# Nanobody recognition of a DUF190 domain-containing protein

The starting design was a 116-residue nanobody (VHH) that sat against a DUF190 domain-containing protein from Actinomycetes, using all three CDRs and part of its framework. Nothing here rests on binding measurements; every structure and effect was predicted. Residues are numbered sequentially along each chain, not by an antibody scheme.

Target sequence: MTPRALVPACRLTVTVLNRSRWKHTPLYVEILTRAKRYGLRNATVLRAVEGFGADGVVGTARVLGLGDRAPLMLVMTDEEPRISGFLDELDPLMEIESMVVERVHQVVVSVPGAGQQMQERA

Starting nanobody: QVQLQESGGGLVQPGGSLRLSCAASGDISNISNMGWYRQSPGKQRELVATITNRGKASHVYSVKGRFTISRENAKNAWYLQMNSLKPEDTGVYYCHARTYDGPDSWGQGTQVTVSS

Predicted starting complex, target first:
Amino acid sequence: MTPRALVPACRLTVTVLNRSRWKHTPLYVEILTRAKRYGLRNATVLRAVEGFGADGVVGTARVLGLGDRAPLMLVMTDEEPRISGFLDELDPLMEIESMVVERVHQVVVSVPGAGQQMQERA
Amino acid sequence: QVQLQESGGGLVQPGGSLRLSCAASGDISNISNMGWYRQSPGKQRELVATITNRGKASHVYSVKGRFTISRENAKNAWYLQMNSLKPEDTGVYYCHARTYDGPDSWGQGTQVTVSS
């Protein structure tokens, strides 16, 4: 039996500007901290080279003084109830450019003979 | 290292109620959230409810209003109150702990059978 399984999940992508802050903390750091404290399976921060949001102003590290507006993306994947609950943790935050949720499948790979045993090794 | 033990499963008629319990031992302070999963015959294990250390609960739509996850801090115990049970709720229910540092922990499972 192939030990690979496709498990339903949700992927949450949150876009913020590099300059955005929650109180005295960069907003992306605050979101990452909340994701870790909430217990999401993973969270990854990606820096954009360039980008724009709803105001149409392009942020870019290539132009002096425009790097603060360059986007950052936080990508998080977990099962739907955890992603839905985590969205509530983000509701009070301001200056989020966008949030997108996608239904996906996570690939889970186990050692042969570890089918139901995956649940026992967790 | 967290050890989990479920109890409270059994046979019940449609419309009935059961309360599942999960007792945790070991490195309790390392638990970031707890969840209840179920595995119906022939299907993949699915998360039905989760609760954070601060008591914030989330439930899948199919059990919303019928199931309630809760925590009793004094006993290091978590519960799944299951009301208005339906035959499709039949399955093995597993307690699950996700940790801040290290691997997830699972209980051995407890059988819930809803049958007229």
């Amino acid at each position: 039996m192939t030990p690979r399984a496709l498990v339903p999940a949700c992927r949450l992508t949150v876009t913020v500007l590099n300059r955005s802050r929650w109180k005295h903390t960069p907003l992306y750091v605050e979101i990452l901290t909340r994701a870790k404290r909430y217990g999401l399976r993973n969270a990854t921060v990606l820096r954009a080279v360039e980008g724009f949001g709803a105001d149409g102003v392009v942020g870019t590290a290539r132009v002096l003084g425009l790097g603060d507006r360059a986007p950052l993306m936080l990508v998080m994947t977990d099962e739907e109830p955890r992603i839905s609950g985590f969205l509530d943790e983000l509701d009070p935050l301001m200056e989020i450019e966008s949030m997108v949720v996608e239904r996906v499948h996570q690939v889970v790979v186990s050692v042969p003979g570890a089918g139901q045993q995956m649940q026992e090794r967790a | 290292q967290v050890q989990l033990q479920e109890s409270g499963g059994g046979l019940v008629q449609p419309g009935g109620s059961l309360r599942l319990s999960c007792a945790a031992s070991g490195d309790i302070s390392n638990i970031s959230n707890m969840g209840w999963y179920r595995q119906s015959p022939g299907k993949q294990r699915e998360l039905v409810a989760t609760i954070t250390n601060r008591g914030k609960a989330s439930h899948v739509y199919s059990v919303k209003g019928r199931f309630t996850i809760s925590r009793e801090n004094a006993k290091n115990a978590w519960y799944l109150q299951m009301n208005s049970l339906k035959p499709e709720d039949t399955g093995v229910y597993y307690c699950h702990a996700r940790t801040y540092d290290g691997p997830d922990s699972w209980g051995q499972g407890t059988q819930v059978t809803v049958s007229s």

Binder N33, Y37 and H96 hydrogen-bonded to target R82, while binder L47 and T50 lay against target P81 and R82. In CDR2, T52 rested on target Y38, R54 lay near target R37, and K56 paired with target D88. In CDR3, R98 and D104 formed salt bridges with target D78 and R41, respectively, and Y100 met target K36 and R37.

## The charged contacts of CDR3

In the first mutant, R98K lowered predicted affinity sharply, and no reliable pose remained. Binder R98 had bridged to target D78, hydrogen-bonded to the backbone of target G39, and lain against target R41 and R82 despite their like charge. Since lysine keeps the charge, arginine's flat, multiply hydrogen-bonding guanidinium group was probably what mattered.

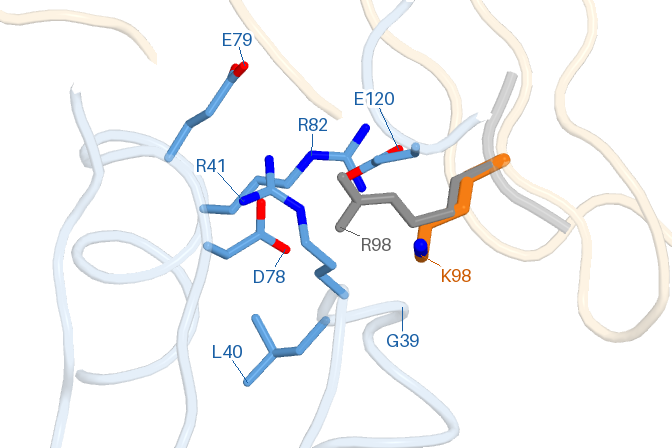
R98K, with the old side chain in gray, the new one in orange and target residues, including G39, R41, D78 and R82, in blue. Only one of the repeated predictions is pictured each time, with dashes for its possible hydrogen bonds; a bond that most other predictions lack is treated as absent in the text.

For D104Y+S105M, the computed verdict was a large loss, with no dependable placement on the target. Binder S105 had made no steady contact, whereas D104 had paired with target R41. Removing the carboxylate may have been responsible, although the mutations were not separated.

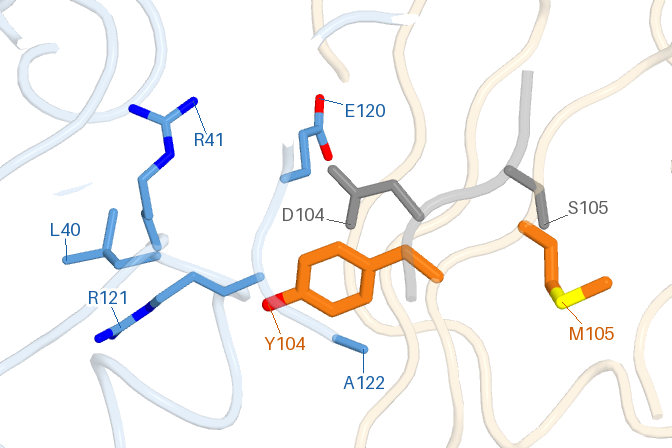
D104Y+S105M beside target L40, R41 and E120.

Modelling P103V+D104W suggested much poorer binding. The binder again gave up its acid opposite target R41 for an aromatic ring, and also lost a proline that made no steady contact but may have shaped the loop. The complex was too uncertain to distinguish these effects.

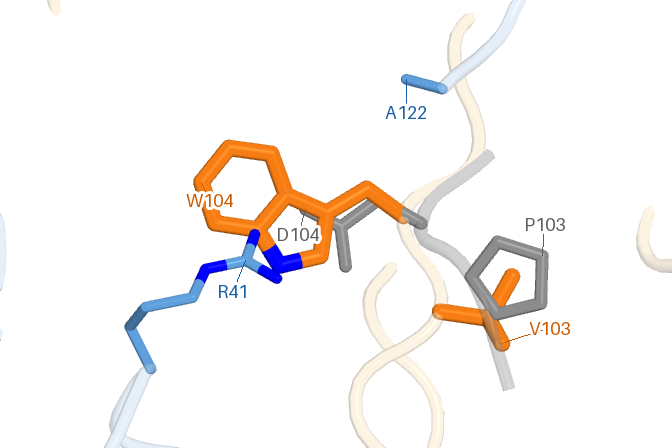
P103V+D104W laid onto the earlier design's pose, near target R41 and A122.

## CDR2 and the loop peripheries

K56Y likely made the binder far looser than the running best, still the starting design, and left its position unresolved. Tyrosine could not reproduce the salt bridge from binder K56 to target D88, which suggested that this acidic patch favored a positive partner.

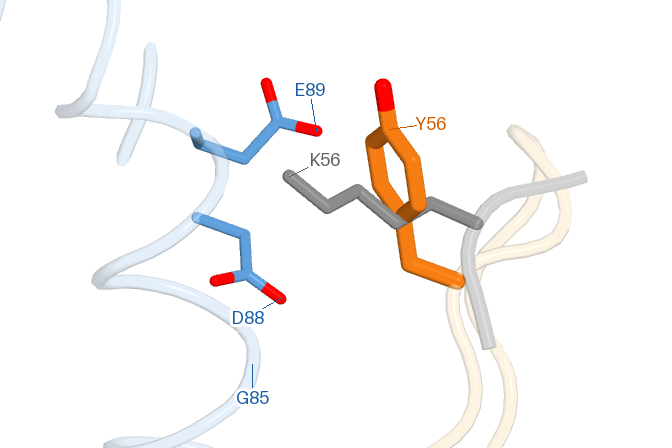
K56Y beside target G85, D88 and E89.

With S29F+P103R, the modelled complex seemed more loosely bound and had no trustworthy pose. Neither original binder residue had touched the target steadily, so the contacts did not explain the loss.

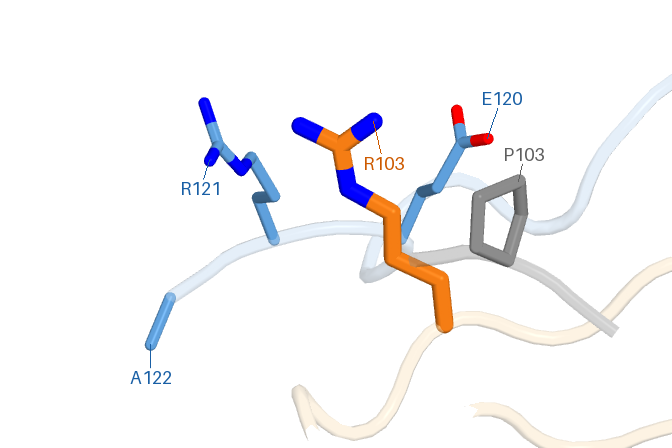
P103R near target E120, R121 and A122.

R54E raised predicted affinity and became the running best. Binder R54 had placed a positive charge close to target R37. The glutamate only grazed that arginine, so relief of repulsion was a likelier explanation than a new attraction. Binder K56 also came to rest against target E89.

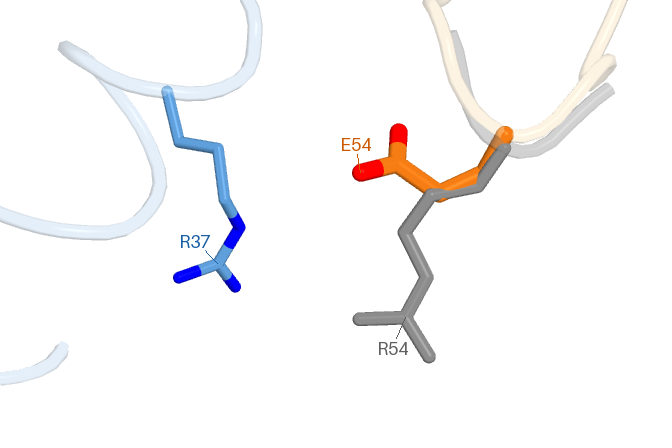
R54E beside target R37.

The computed verdict on D101S+D104E was neutral, and the pair was not kept. Serine gave up a salt bridge that binder D101 made with target K36 in the running best, apparently at little cost. Binder position 104 stayed acidic, and neither aspartate nor glutamate held a steady contact in this background.

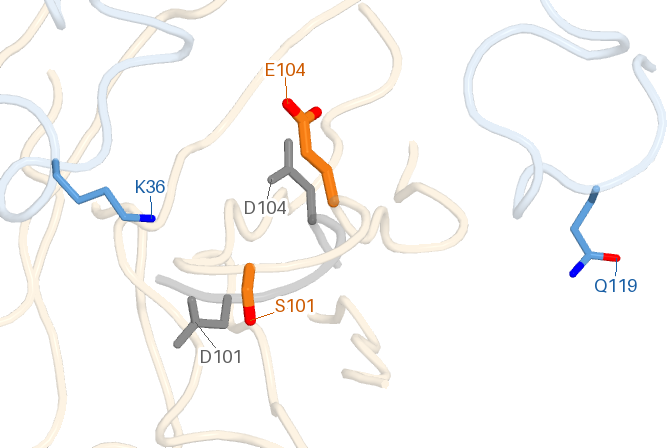
D101S+D104E near target K36 and Q119.

Modelling E54Y+G102N suggested better binding, and both mutations were carried forward. Binder Y54 lay against target R37 and E89 and hydrogen-bonded to the latter, as suits a ring with a polar tip, while N102 made no steady contact. Binder Y100 gained contacts with target K36 and the R37 backbone, whereas binder K56 and S58 lost their packing on target E89 and P81, respectively. The tyrosine was the more visible change, but its contribution was not isolated.

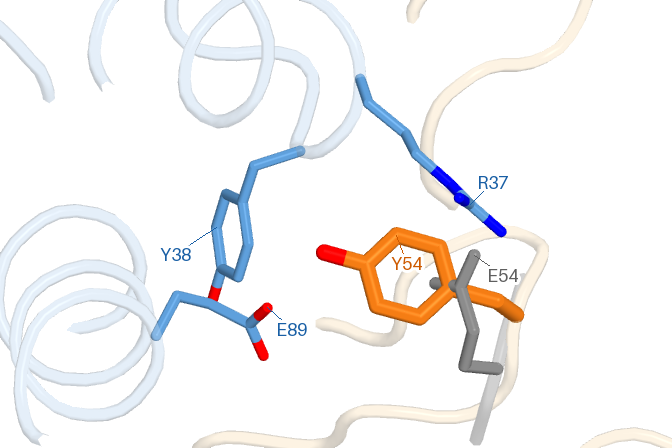
E54Y among target R37, Y38 and E89.

## The surface around target Y38 and R82

T52F+R98Y likely made the binder much looser than the running best, and no credible pose emerged. Phenylalanine added bulk where binder T52 had rested on target Y38, and tyrosine removed the salt bridge from binder R98 to target D78. The earlier lysine mutant suggested that losing the arginine could alone have sufficed.

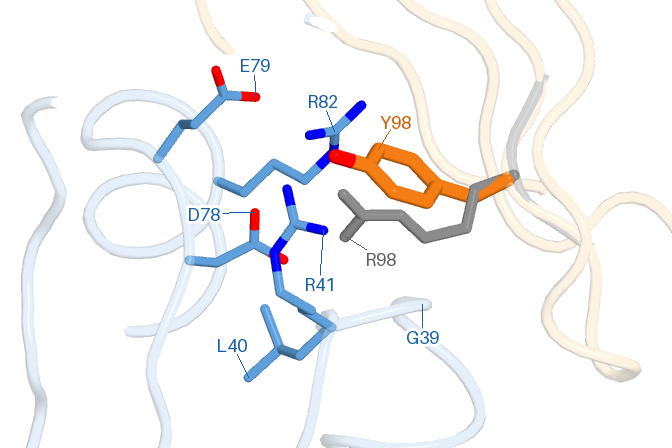
R98Y laid onto the earlier design's pose, among target G39, R41, D78 and R82.

With T50E+T52Y, the predicted complex seemed far more loosely bound and lacked a settled arrangement. The binder's two threonines had fitted against target Y38, P81 and R82. Larger side chains may have crowded this surface, even though glutamate could in principle pair with the arginine.

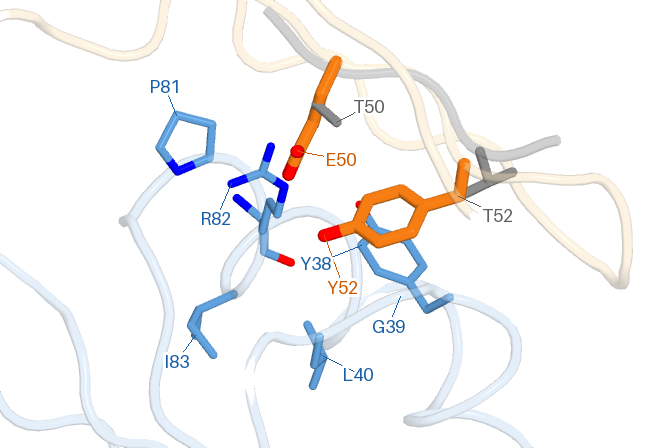
T50E+T52Y laid onto the earlier design's pose, near target Y38, P81 and R82.

I28V left predicted affinity essentially unchanged and was not retained. Neither side chain at this CDR1 position engaged the target, consistent with a methyl group being dispensable there.

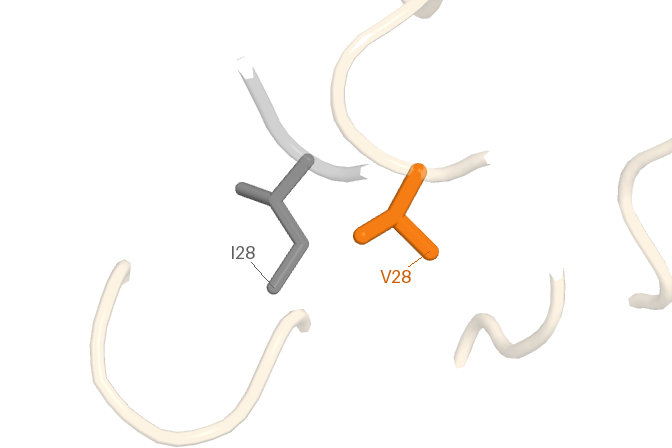
I28V, with no target residue close enough to be drawn.

For T52S+Y54I, the computed verdict was a loss. Binder S52 still rested on target Y38, but I54 only brushed target E89, giving up the tyrosine's hydrogen bond and its contact with target R37. The pose shifted, bringing binder S58 and V60 against target P81 and breaking the bond from binder N33 to the target G39 backbone. A branched, nonpolar side chain probably suited the charged surroundings of position 54 poorly, though the serine may have contributed.

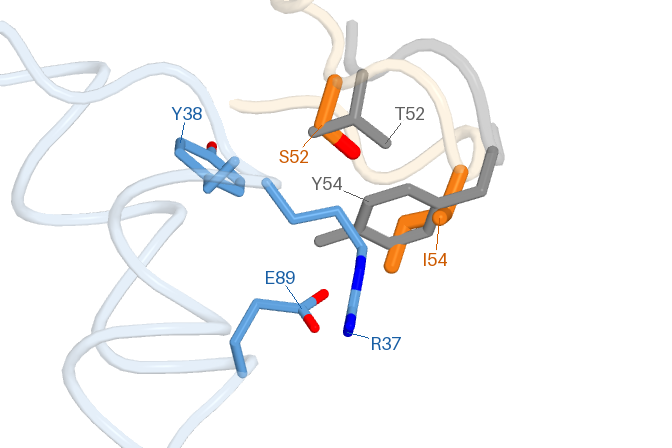
T52S+Y54I near target R37, Y38 and E89.

Modelling S58G+Y100N suggested poorer binding. Glycine removed the hydrogen bond from binder S58 to the target P81 backbone. Binder N100 kept its main-chain bond to target K36 but lost the tyrosine's packing there and its bond to the target R37 backbone. As the pose moved, binder N33 leaned on target R82 and released target G39. Either reduction in side-chain size could have been at fault.

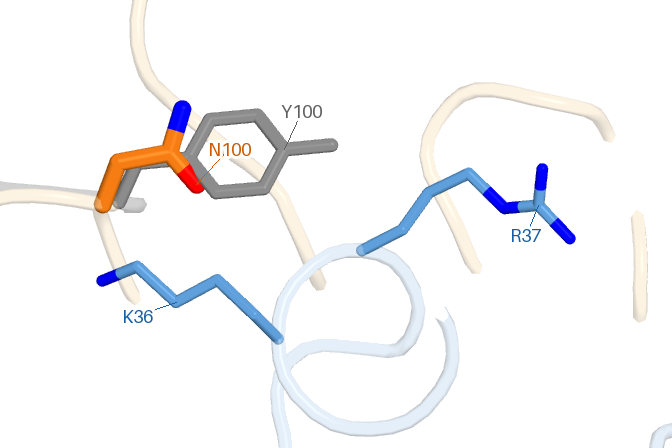
Y100N beside target K36 and R37.

N33D+T50E likely made the binder far looser than the running best, with no convincing pose. Binder N33 had hydrogen-bonded to target R82 and to the backbone of target Y38 and G39, and aspartate cannot donate to backbone carbonyls as an amide can. T50E, next to target P81 and R82, had also featured in an earlier large loss, so the cause remained ambiguous.

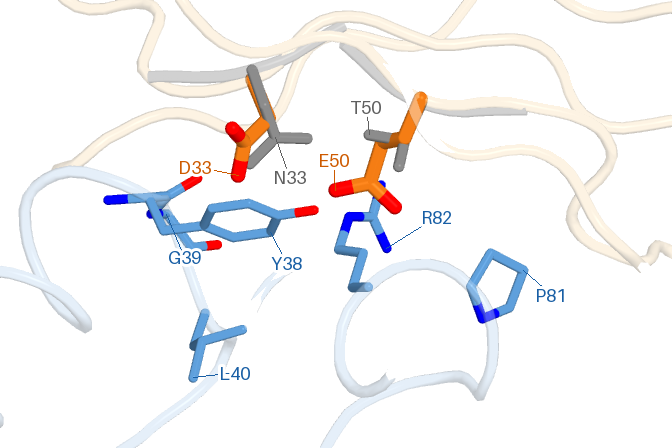
N33D+T50E laid onto the earlier design's pose, near target Y38, G39, P81 and R82.

## CDR2 and CDR3 along target K36 to R41

With N53S+P103Q, the modelled complex seemed more tightly bound, and this mutant became the running best. Neither binder position contacted the target steadily before or after. Their neighbors changed instead: binder Y54 reached target Y38, and binder N102 hydrogen-bonded to the side chain and backbone of target R41. Binder N33 lost its bond to target G39, and Y100 its packing on target K36 and bond to the target R37 backbone. The gain plausibly arose indirectly, through adjustment of the loops.

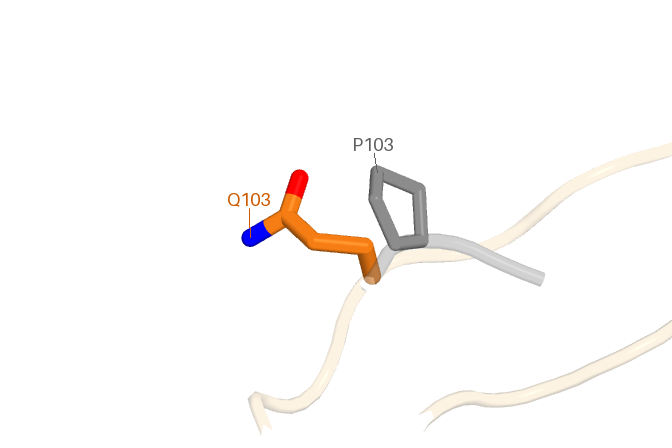
P103Q, with no target residue close enough to be drawn.

I28V+Y54E kept predicted affinity about the same and was not adopted. Binder V28 again made no contact. Binder E54 traded the tyrosine's contacts with target Y38 and E89 for a salt bridge to target R37, while binder K56 paired with target E89 and Y100 slipped off target R37. Charge pairing thus appeared to serve about as well as the ring.

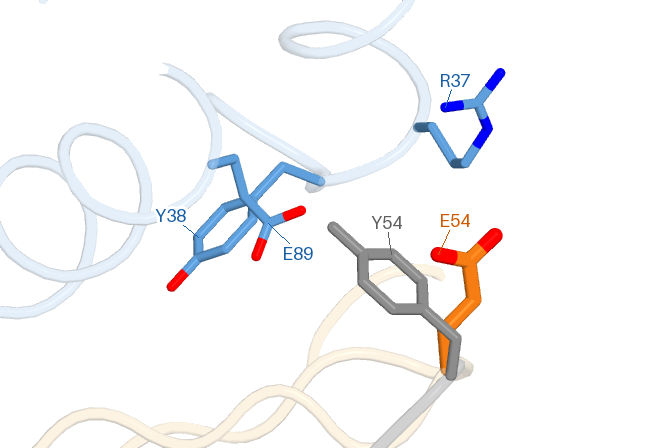
Y54E among target R37, Y38 and E89.

The computed verdict on S58A+Y100W was neutral, leaving the running best in place. Binder A58 lost the hydrogen bond to the target P81 backbone and made only glancing contacts, while binder V60 settled against that proline. Binder W100 preserved the main-chain bond to target K36 and the packing on target R37, suggesting that either aromatic residue could serve.

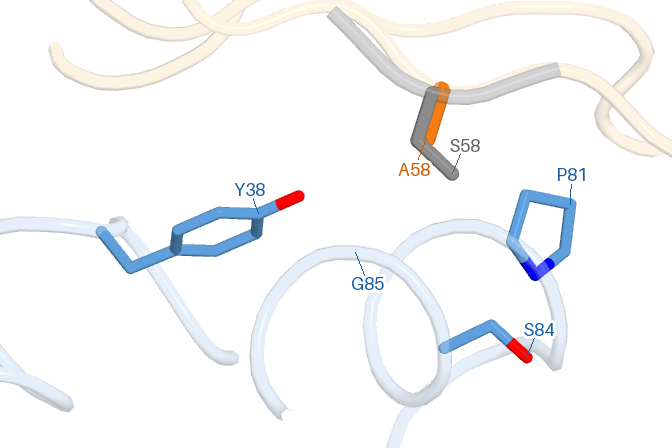
S58A near target Y38, P81 and G85.

## What the target favors

The best design overall carried N53S+R54Y+G102N+P103Q. It was predicted to bind far better than the start, with a confidently modelled interface.

Final nanobody: QVQLQESGGGLVQPGGSLRLSCAASGDISNISNMGWYRQSPGKQRELVATITSYGKASHVYSVKGRFTISRENAKNAWYLQMNSLKPEDTGVYYCHARTYDNQDSWGQGTQVTVSS

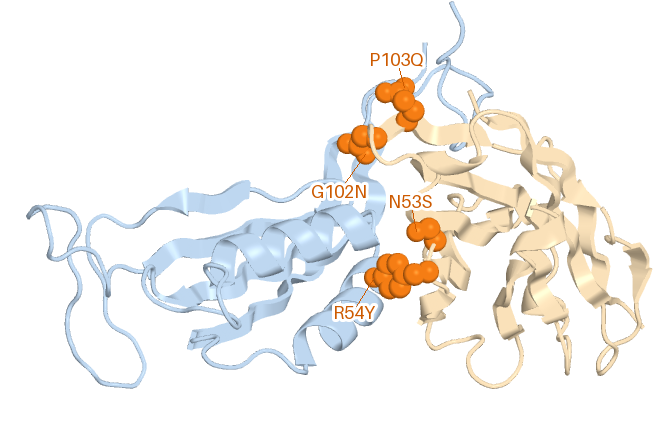
The whole final complex, with the target in pale blue, the binder in pale orange and side chains that differ from the start as orange spheres.

The predictions most clearly favored keeping binder R98 opposite target G39 and D78, where even lysine fell short, and binder K56 opposite target D88. At binder position 54 they favored tyrosine or glutamate, and disfavored a positive charge facing target R37. Binder N102 supplied hydrogen bonds to target R41 once S53 and Q103 were present.

Evidence from paired mutations was less direct. It favored an amide at binder position 33, small threonines at 50 and 52, an acid at 104 and an aromatic residue at 100, while 58 tolerated alanine. Binder Y37, L47 and H96 enclosed target R82 and its neighbors but were never varied. The changes to avoid, on these predictions, were aromatic residues at 52, 56, 98 or 104, glutamate at 50 and, more tentatively, isoleucine at 54.